Mutations in a nanobody modelled against the C-terminal domain of S-layer protein SbsC

The surface covered by the nanobody was a patch of strands and loops on the target, an SbsC C-terminal domain-containing protein. It was rich in threonine and glycine, with a few hydrophobic and charged side chains among them. All structures were predicted, and each effect came from comparing modelled interfaces rather than from measurement.

Target sequence: MTSLTVTSVAGSTSGSTAITVEPGLSSGNSYKYKTAANPTMPSTGQECKTGYTAWKGTDDIAATAGQKIVVAEVDANNKCVGAGMTAVTVKE

Starting nanobody: QVQLVESGGALVQPGGSLRLSCAASGFTISLGILRWYRQAPGKEREWVAGMAMSTNQASYEDSVKGRFTISRDDARNTVYLQMNSLKPEDTAVYYCNVIFLGRYWGQGTQVTVSS

Structure prediction before any mutation:
Amino acid sequence: MTSLTVTSVAGSTSGSTAITVEPGLSSGNSYKYKTAANPTMPSTGQECKTGYTAWKGTDDIAATAGQKIVVAEVDANNKCVGAGMTAVTVKE
Amino acid sequence: QVQLVESGGALVQPGGSLRLSCAASGFTISLGILRWYRQAPGKEREWVAGMAMSTNQASYEDSVKGRFTISRDDARNTVYLQMNSLKPEDTAVYYCNVIFLGRYWGQGTQVTVSS
Repeated sequence: MTSLTVTSVAGSTSGSTAITVEPGLSSGNSYKYKTAANPTMPSTGQECKTGYTAWKGTDDIAATAGQKIVVAEVDANNKCVGAGMTAVTVKE
Repeated sequence: QVQLVESGGALVQPGGSLRLSCAASGFTISLGILRWYRQAPGKEREWVAGMAMSTNQASYEDSVKGRFTISRDDARNTVYLQMNSLKPEDTAVYYCNVIFLGRYWGQGTQVTVSS
């Protein structure tokens, strides 16, 4: 499973975070994310469906101060091929 | 000195087209995530579109998908927003932003779609 470097900075509106991910998205794949106080990292090949939200890759994400975010790169069948986690920075 | 300058806003009729520019100086935009936002009178600033420059992958808010297109000119350190089939609800001040510049916002460029 690819280890994604996930970075969080304050988003553009109150209650949001802006997220970057490296390495970038592979062709045919997409992003999912999950926010929680202590989210669980997905395993390679895990289906990231229940509890995950689709993310377009450039839009801000709603989050709460004190949360962490897991970002998963998934294939066309929603199976995890990469993941990373960070504490979120939220615009107040 | 890092700067982003938006330009190209104008008054256009419904159905018209405009191309906005986001010119960067003091840093190279080819490594970041460039995003376009807009703010209509009395509303909060909202995300419209963005491009992850390292992968050249663009994404769009649903109401503009198919009408707006991001493109880039790395030689001019500039990103464009091509806006087609403009509607009155697209009227707003448009801003560009690079994620790691934090809360830096330029003056924006006014787009007005009216008869």

Residues were numbered sequentially along each chain, not by an antibody scheme. All mutations were in the nanobody, and each variant was built on and compared with the running best.

The first variant carried A52Y in CDR2. Ala52 had no assignable contacts, since the starting design could not be placed reliably. The mutation was computed to be favorable and was kept. Tyr52 lay against target Gly24, Tyr31, Gly57 and Thr58 and hydrogen-bonded to the Gly57 backbone. Its long side chain probably supplied an anchor where glycines left the main chain accessible.

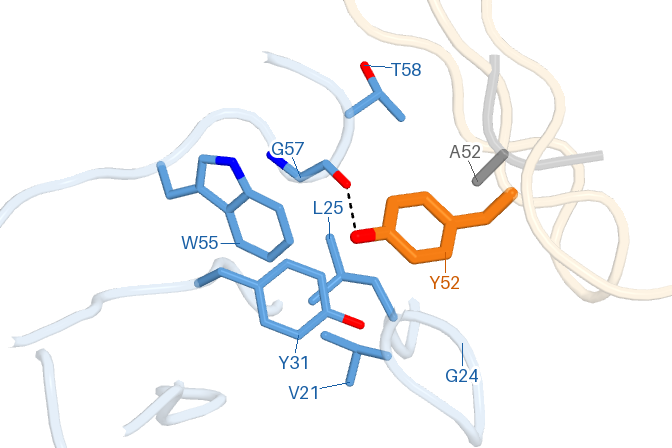
A52Y among target residues including Gly24, Tyr31, Gly57 and Thr58, with the old side chain gray, the new one orange and the target's residues blue. Here and below, any dashes link polar atoms that lie close in one sampled model; a bond that most other predictions lack is treated as absent in the text.

S54R in CDR2 was combined with I99Y in CDR3. Ser54 had grazed target Gly24, and Ile99 had rested on target Val9 and Ala18. This variant scored far above its parent and became the running best. Arg54 brushed target Glu22, while Tyr99 kept only the Val9 contact. Nanobody Tyr52 gained packing on target Thr20, and nanobody Gln57 bonded to the target Leu25 backbone, although Ile33 left target Thr58 and Glu44 lost a bond to target Ser14. The gain may have reflected a reseated interface, and could not be divided between the mutations.

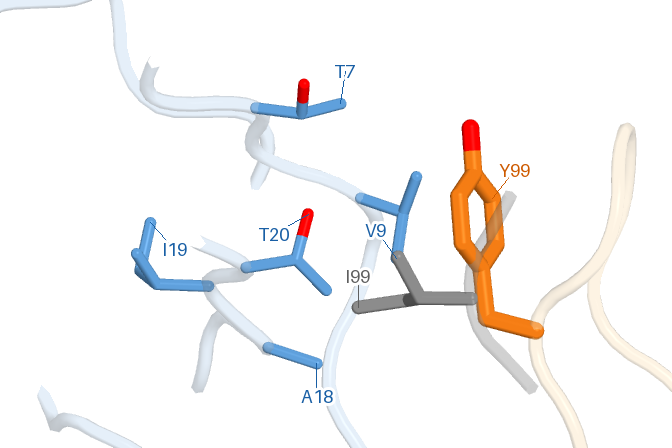
I99Y beside target Val9, Ala18 and Thr20.

I33L in CDR1 was paired with L101G in CDR3. Ile33 had sat against target Thr20, whereas Leu101 had no persistent contact. The pair was computed to be unfavorable and was dropped. Leu33 reached both target Thr20 and Thr58, and Gly101 touched nothing consistently. Nanobody Glu44, Arg45 and Tyr99 gained contacts, but Tyr52 lost target Thr20. That loss, or a loop loosened by glycine, may have outweighed the additions.

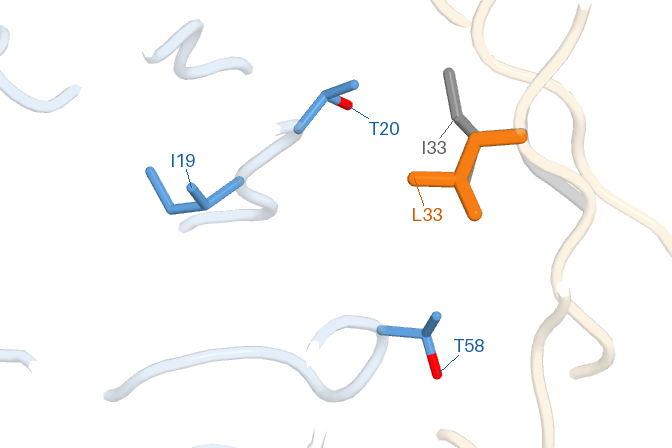
I33L near target Ile19, Thr20 and Thr58.

Another variant joined I33L, at the target Thr20 contact, to R103V in CDR3. Arg103 had lain on target Val9 and hydrogen-bonded to the Ala10 backbone. The result was expected to be a much weaker binder. Leu33 again added Thr58, and Val103 retained Val9 but could not make the bond. Nanobody Arg35 exchanged its bonds to the target Ile19 and Thr58 backbones for a salt bridge with Asp60, apparently a poor trade, though neither mutation was isolated.

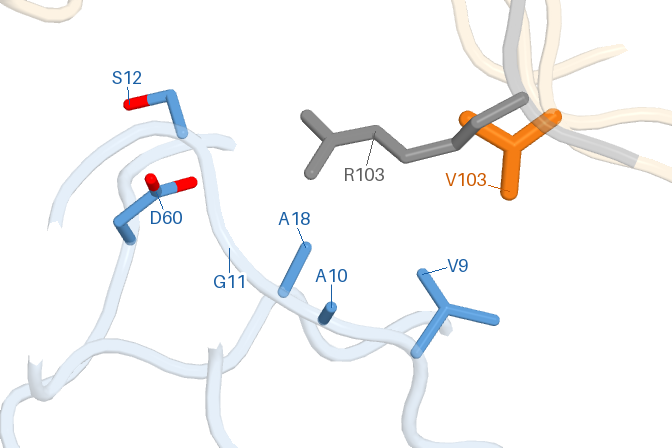
R103V beside target Val9, Ala10 and Ser12.

R54M replaced the arginine that lightly touched target Glu22. It scored below the running best. Met54 found no lasting partner, suggesting that a positive charge near the glutamate had helped even without a salt bridge.

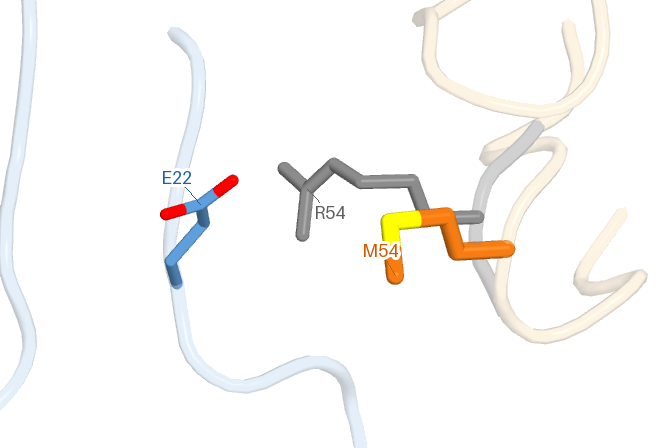
R54M near target Glu22.

Y52L altered the tyrosine that packed against target Thr20, Gly57 and Thr58 and bonded to the Val21 and Gly57 backbones. The change was computed to be strongly unfavorable. Leu52 retained only Thr58, and nanobody Trp105 lost target Ser12. A shorter, branched, nonpolar side chain seemed ill suited to a site lined with backbone polar groups.

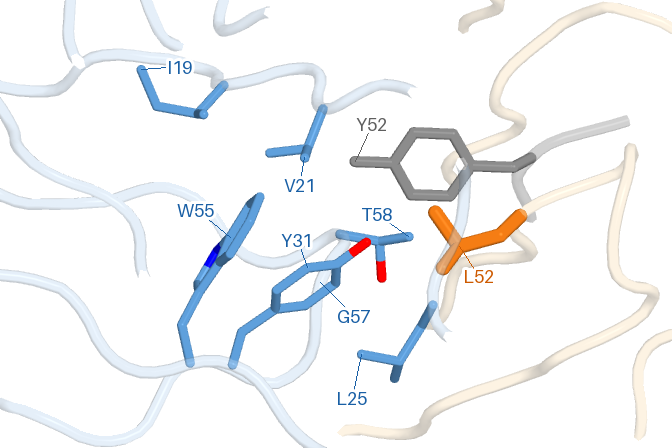
Y52L among target residues including Val21, Gly57 and Thr58.

I33L was next combined with Q57L in CDR2. Ile33 had contacted target Thr20, and nanobody Gln57 had both packed on target Leu25 and bonded to its backbone. This variant scored far below the running best. Both leucines preserved the packing, but the Leu25 bond disappeared, and nanobody Tyr52 lost its contact with target Thr20 and its bond to Val21. The glutamine amide may have helped hold CDR2 in place, although I33L could have contributed.

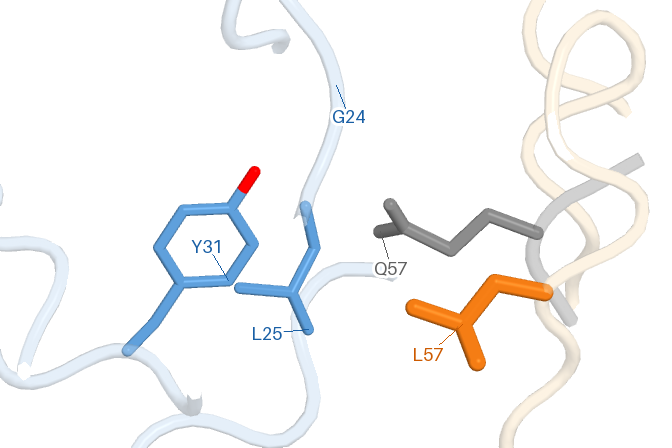
Q57L beside target Gly24, Leu25 and Tyr31.

I33L and R103E together changed the residues meeting target Thr20 and target Val9 and Ala10, respectively. A much weaker binder was expected from this combination. Leu33 added Thr58, while Glu103 made no stable contact. A carboxylate cannot donate a hydrogen bond to a backbone carbonyl as arginine can, which probably accounted for part of the loss.

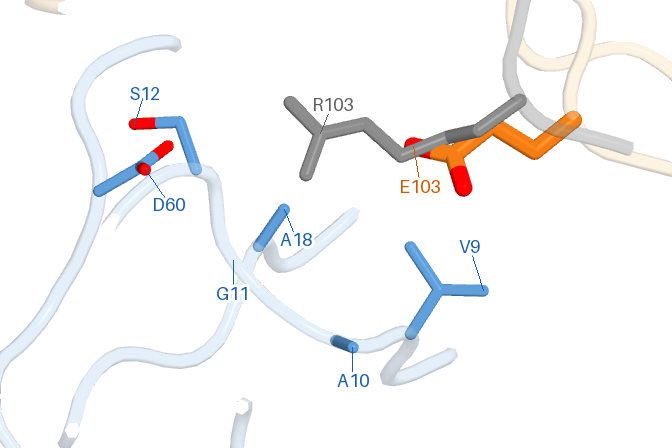
R103E with target Val9, Ala10 and Asp60.

I33L, at target Thr20, was also tried with A58I in CDR2, where the alanine had no regular partner. The two were computed to be unfavorable. Ile58 remained unengaged, Leu33 added target Thr58, and nanobody Tyr99 gained target Thr7 and Thr20. These additions did not explain the decline.

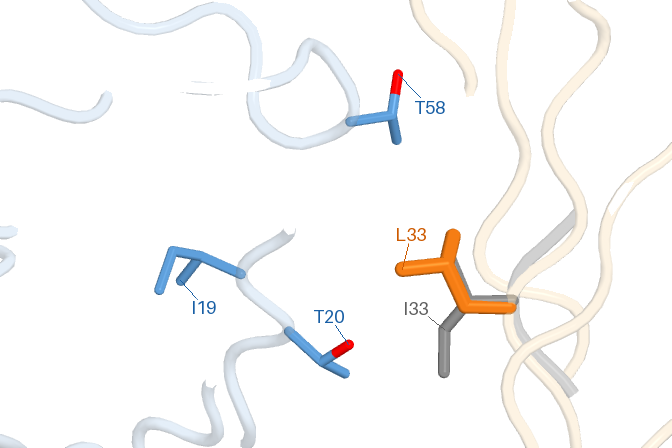
I33L beside target Ile19, Thr20 and Thr58.

R103K exchanged the arginine at target Val9 and Ala10 for another basic residue. The variant scored far below the running best. Lys103 held neither contact, so positive charge alone was insufficient. The flat guanidinium group, which can pack and donate hydrogen bonds at once, was the likely requirement.

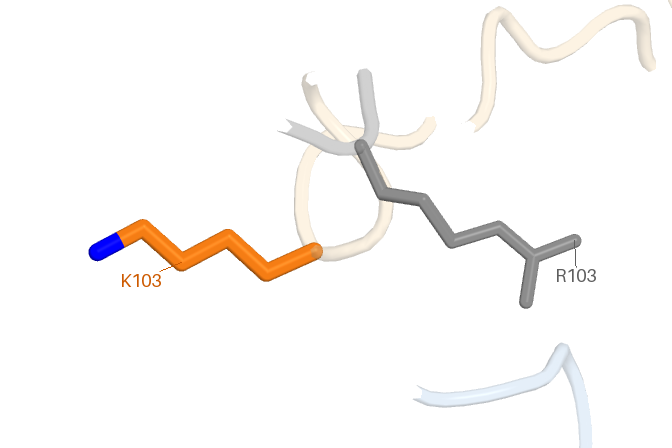
R103K with the old binder laid onto the new pose and no target residue close enough to be drawn.

G50D added a side chain in CDR2 where glycine had just reached target Thr58. It was computed to be highly unfavorable. No reliable binding arrangement emerged. Aspartate may have crowded the target loop or been repelled by its Asp59 and Asp60.

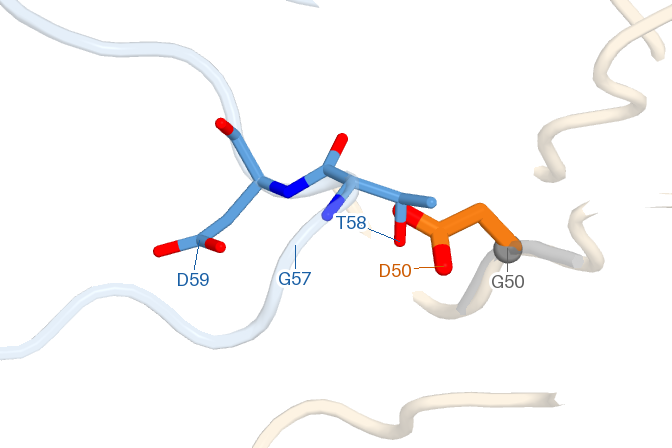
G50D laid onto the earlier design's pose, beside target Gly57, Thr58 and Asp59.

R54L revisited the glancing contact with target Glu22. The variant was expected to be a weaker binder. Like methionine, Leu54 had no persistent contact, again consistent with a useful attraction between arginine and glutamate.

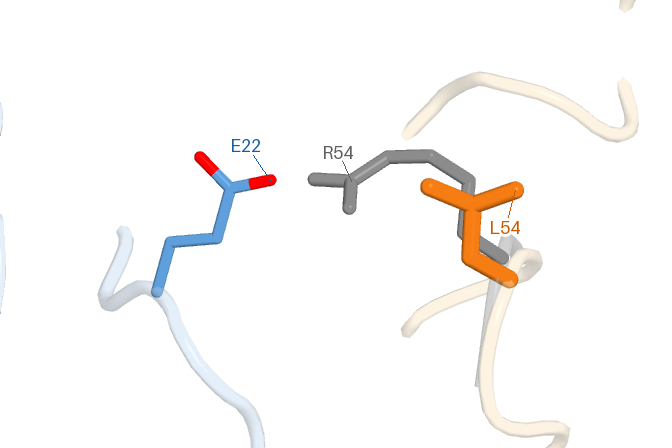
R54L near target Glu22.

R35H in CDR1 was combined with S59N in CDR2. Arg35 had bonded to the target Ile19 and Thr58 backbones and packed on Thr58. Ser59 had rested on target Lys56 and bonded to its backbone and to Thr58. The pair scored far below the running best. The nanobody could no longer be placed with confidence, plausibly because both mutations disturbed the hydrogen bonding around target Thr58.

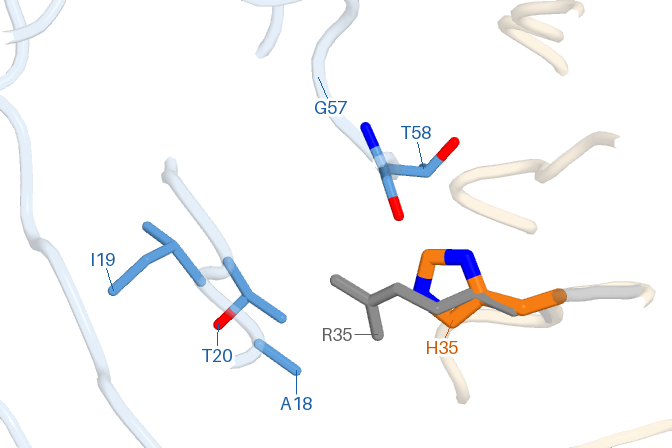
R35H laid onto the earlier design's pose, near target Ile19, Thr20 and Thr58.

R35H was then paired with R54Q, replacing both the arginine bridging target Ile19 and Thr58 and the one near target Glu22. This was computed to be strongly unfavorable. Again there was no dependable placement. Histidine was probably too short to span the two backbone sites. The shared mutation implicated position 35, but it was never tested alone.

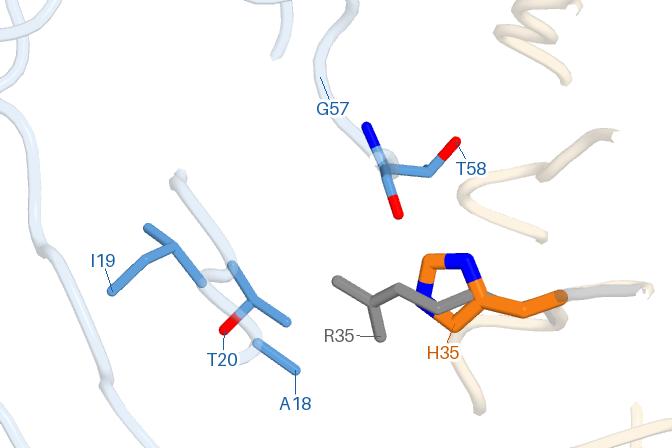
R35H from the variant with R54Q, laid onto the earlier design's pose near target Ile19 and Thr58.

M51T changed a CDR2 residue that only skimmed target Thr58. It scored below the running best. Thr51 made the same marginal contact, so the interface offered no explanation; methionine may have supported the shape of the loop.

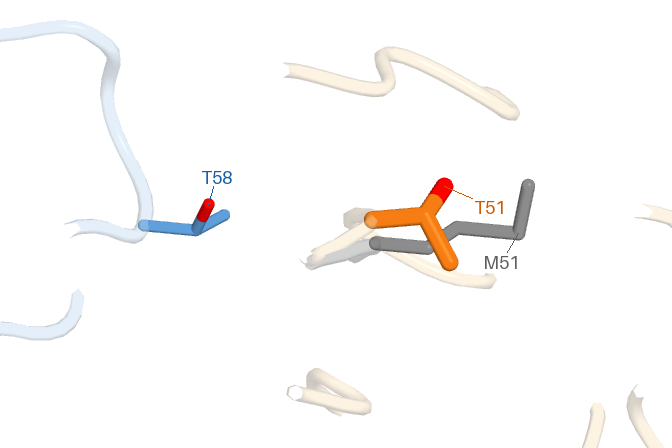
M51T near target Thr58.

Y52A was combined with R103P. Tyr52 had engaged target Thr20, Val21, Gly57 and Thr58, and Arg103 target Val9 and Ala10. The variant was expected to be a weaker binder. Ala52 only grazed Thr58, and Pro103 had no stable contact. New packing by nanobody Arg45, Thr55 and Tyr99 may have compensated in part, but it was unclear why the penalty was smaller than for Y52L or R103K alone.

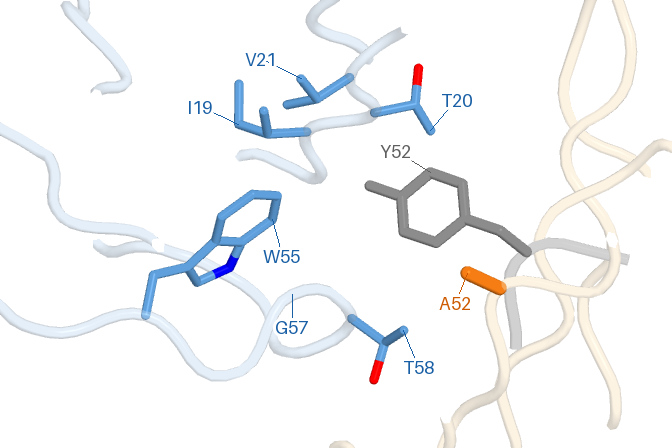
Y52A among target residues including Thr20, Val21, Gly57 and Thr58.

Y52K placed lysine where tyrosine packed on target Thr20, Gly57 and Thr58 and bonded to the Val21 and Gly57 backbones. It scored about level with the running best, which was retained. Lys52 made only light contact with target Val21, Gly24 and Tyr31, which did not account for the tie. Length and a polar tip, shared with tyrosine but not with leucine or alanine, may have mattered more than the ring.

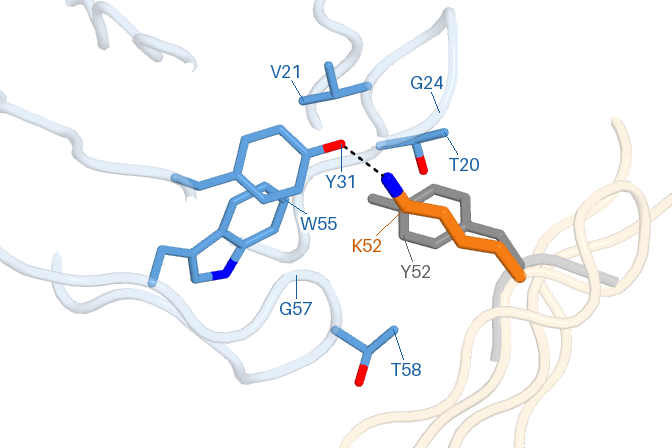
Y52K among target residues including Val21, Gly24 and Tyr31.

The best design overall carried A52Y, S54R and I99Y. It scored far above the start, although its predicted interface was only moderately confident.

Final nanobody: QVQLVESGGALVQPGGSLRLSCAASGFTISLGILRWYRQAPGKEREWVAGMYMRTNQASYEDSVKGRFTISRDDARNTVYLQMNSLKPEDTAVYYCNVYFLGRYWGQGTQVTVSS

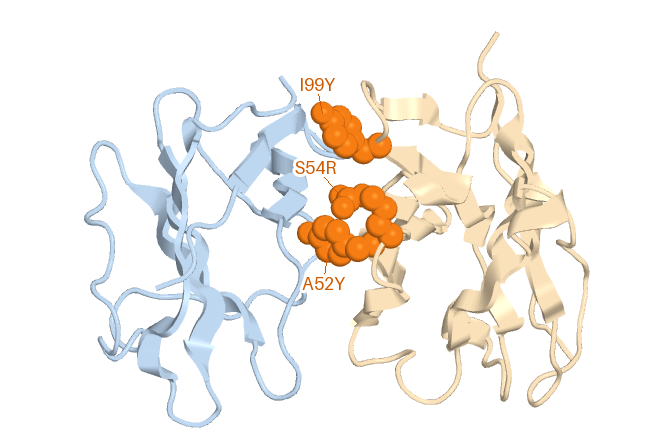
The final complex, with the target pale blue, the binder pale orange and the side chains that differ from the start as orange spheres.

The predictions favored long side chains able to donate hydrogen bonds to the target's exposed backbone. Nanobody Arg103 served this purpose at target Ala10, and position 52 suited tyrosine, or about equally lysine, near target Val21 and Gly57. Arg35 at target Ile19 and Thr58, Gln57 at Leu25 and Ser59 at Lys56 appeared to do likewise, though they were changed only in combination. Arginine was preferred at position 54, near target Glu22, while Ile33 and Tyr99 supplied packing on target Thr20 and Val9. Unmutated framework residues completed the modelled interface: Trp47 on the target Lys56 to Asp59 loop, Tyr37 at Asp60, Asp62 paired with Lys56, Glu44 on Thr13 and Trp105 on Ser12.

The predictions argued against leucine at position 52, hydrophobic residues at 54, lysine at 103, aspartate in place of Gly50 and threonine in place of Met51. Every variant containing I33L or R35H also scored lower. Added packing generally did not make up for lost hydrogen bonds to the target's backbone.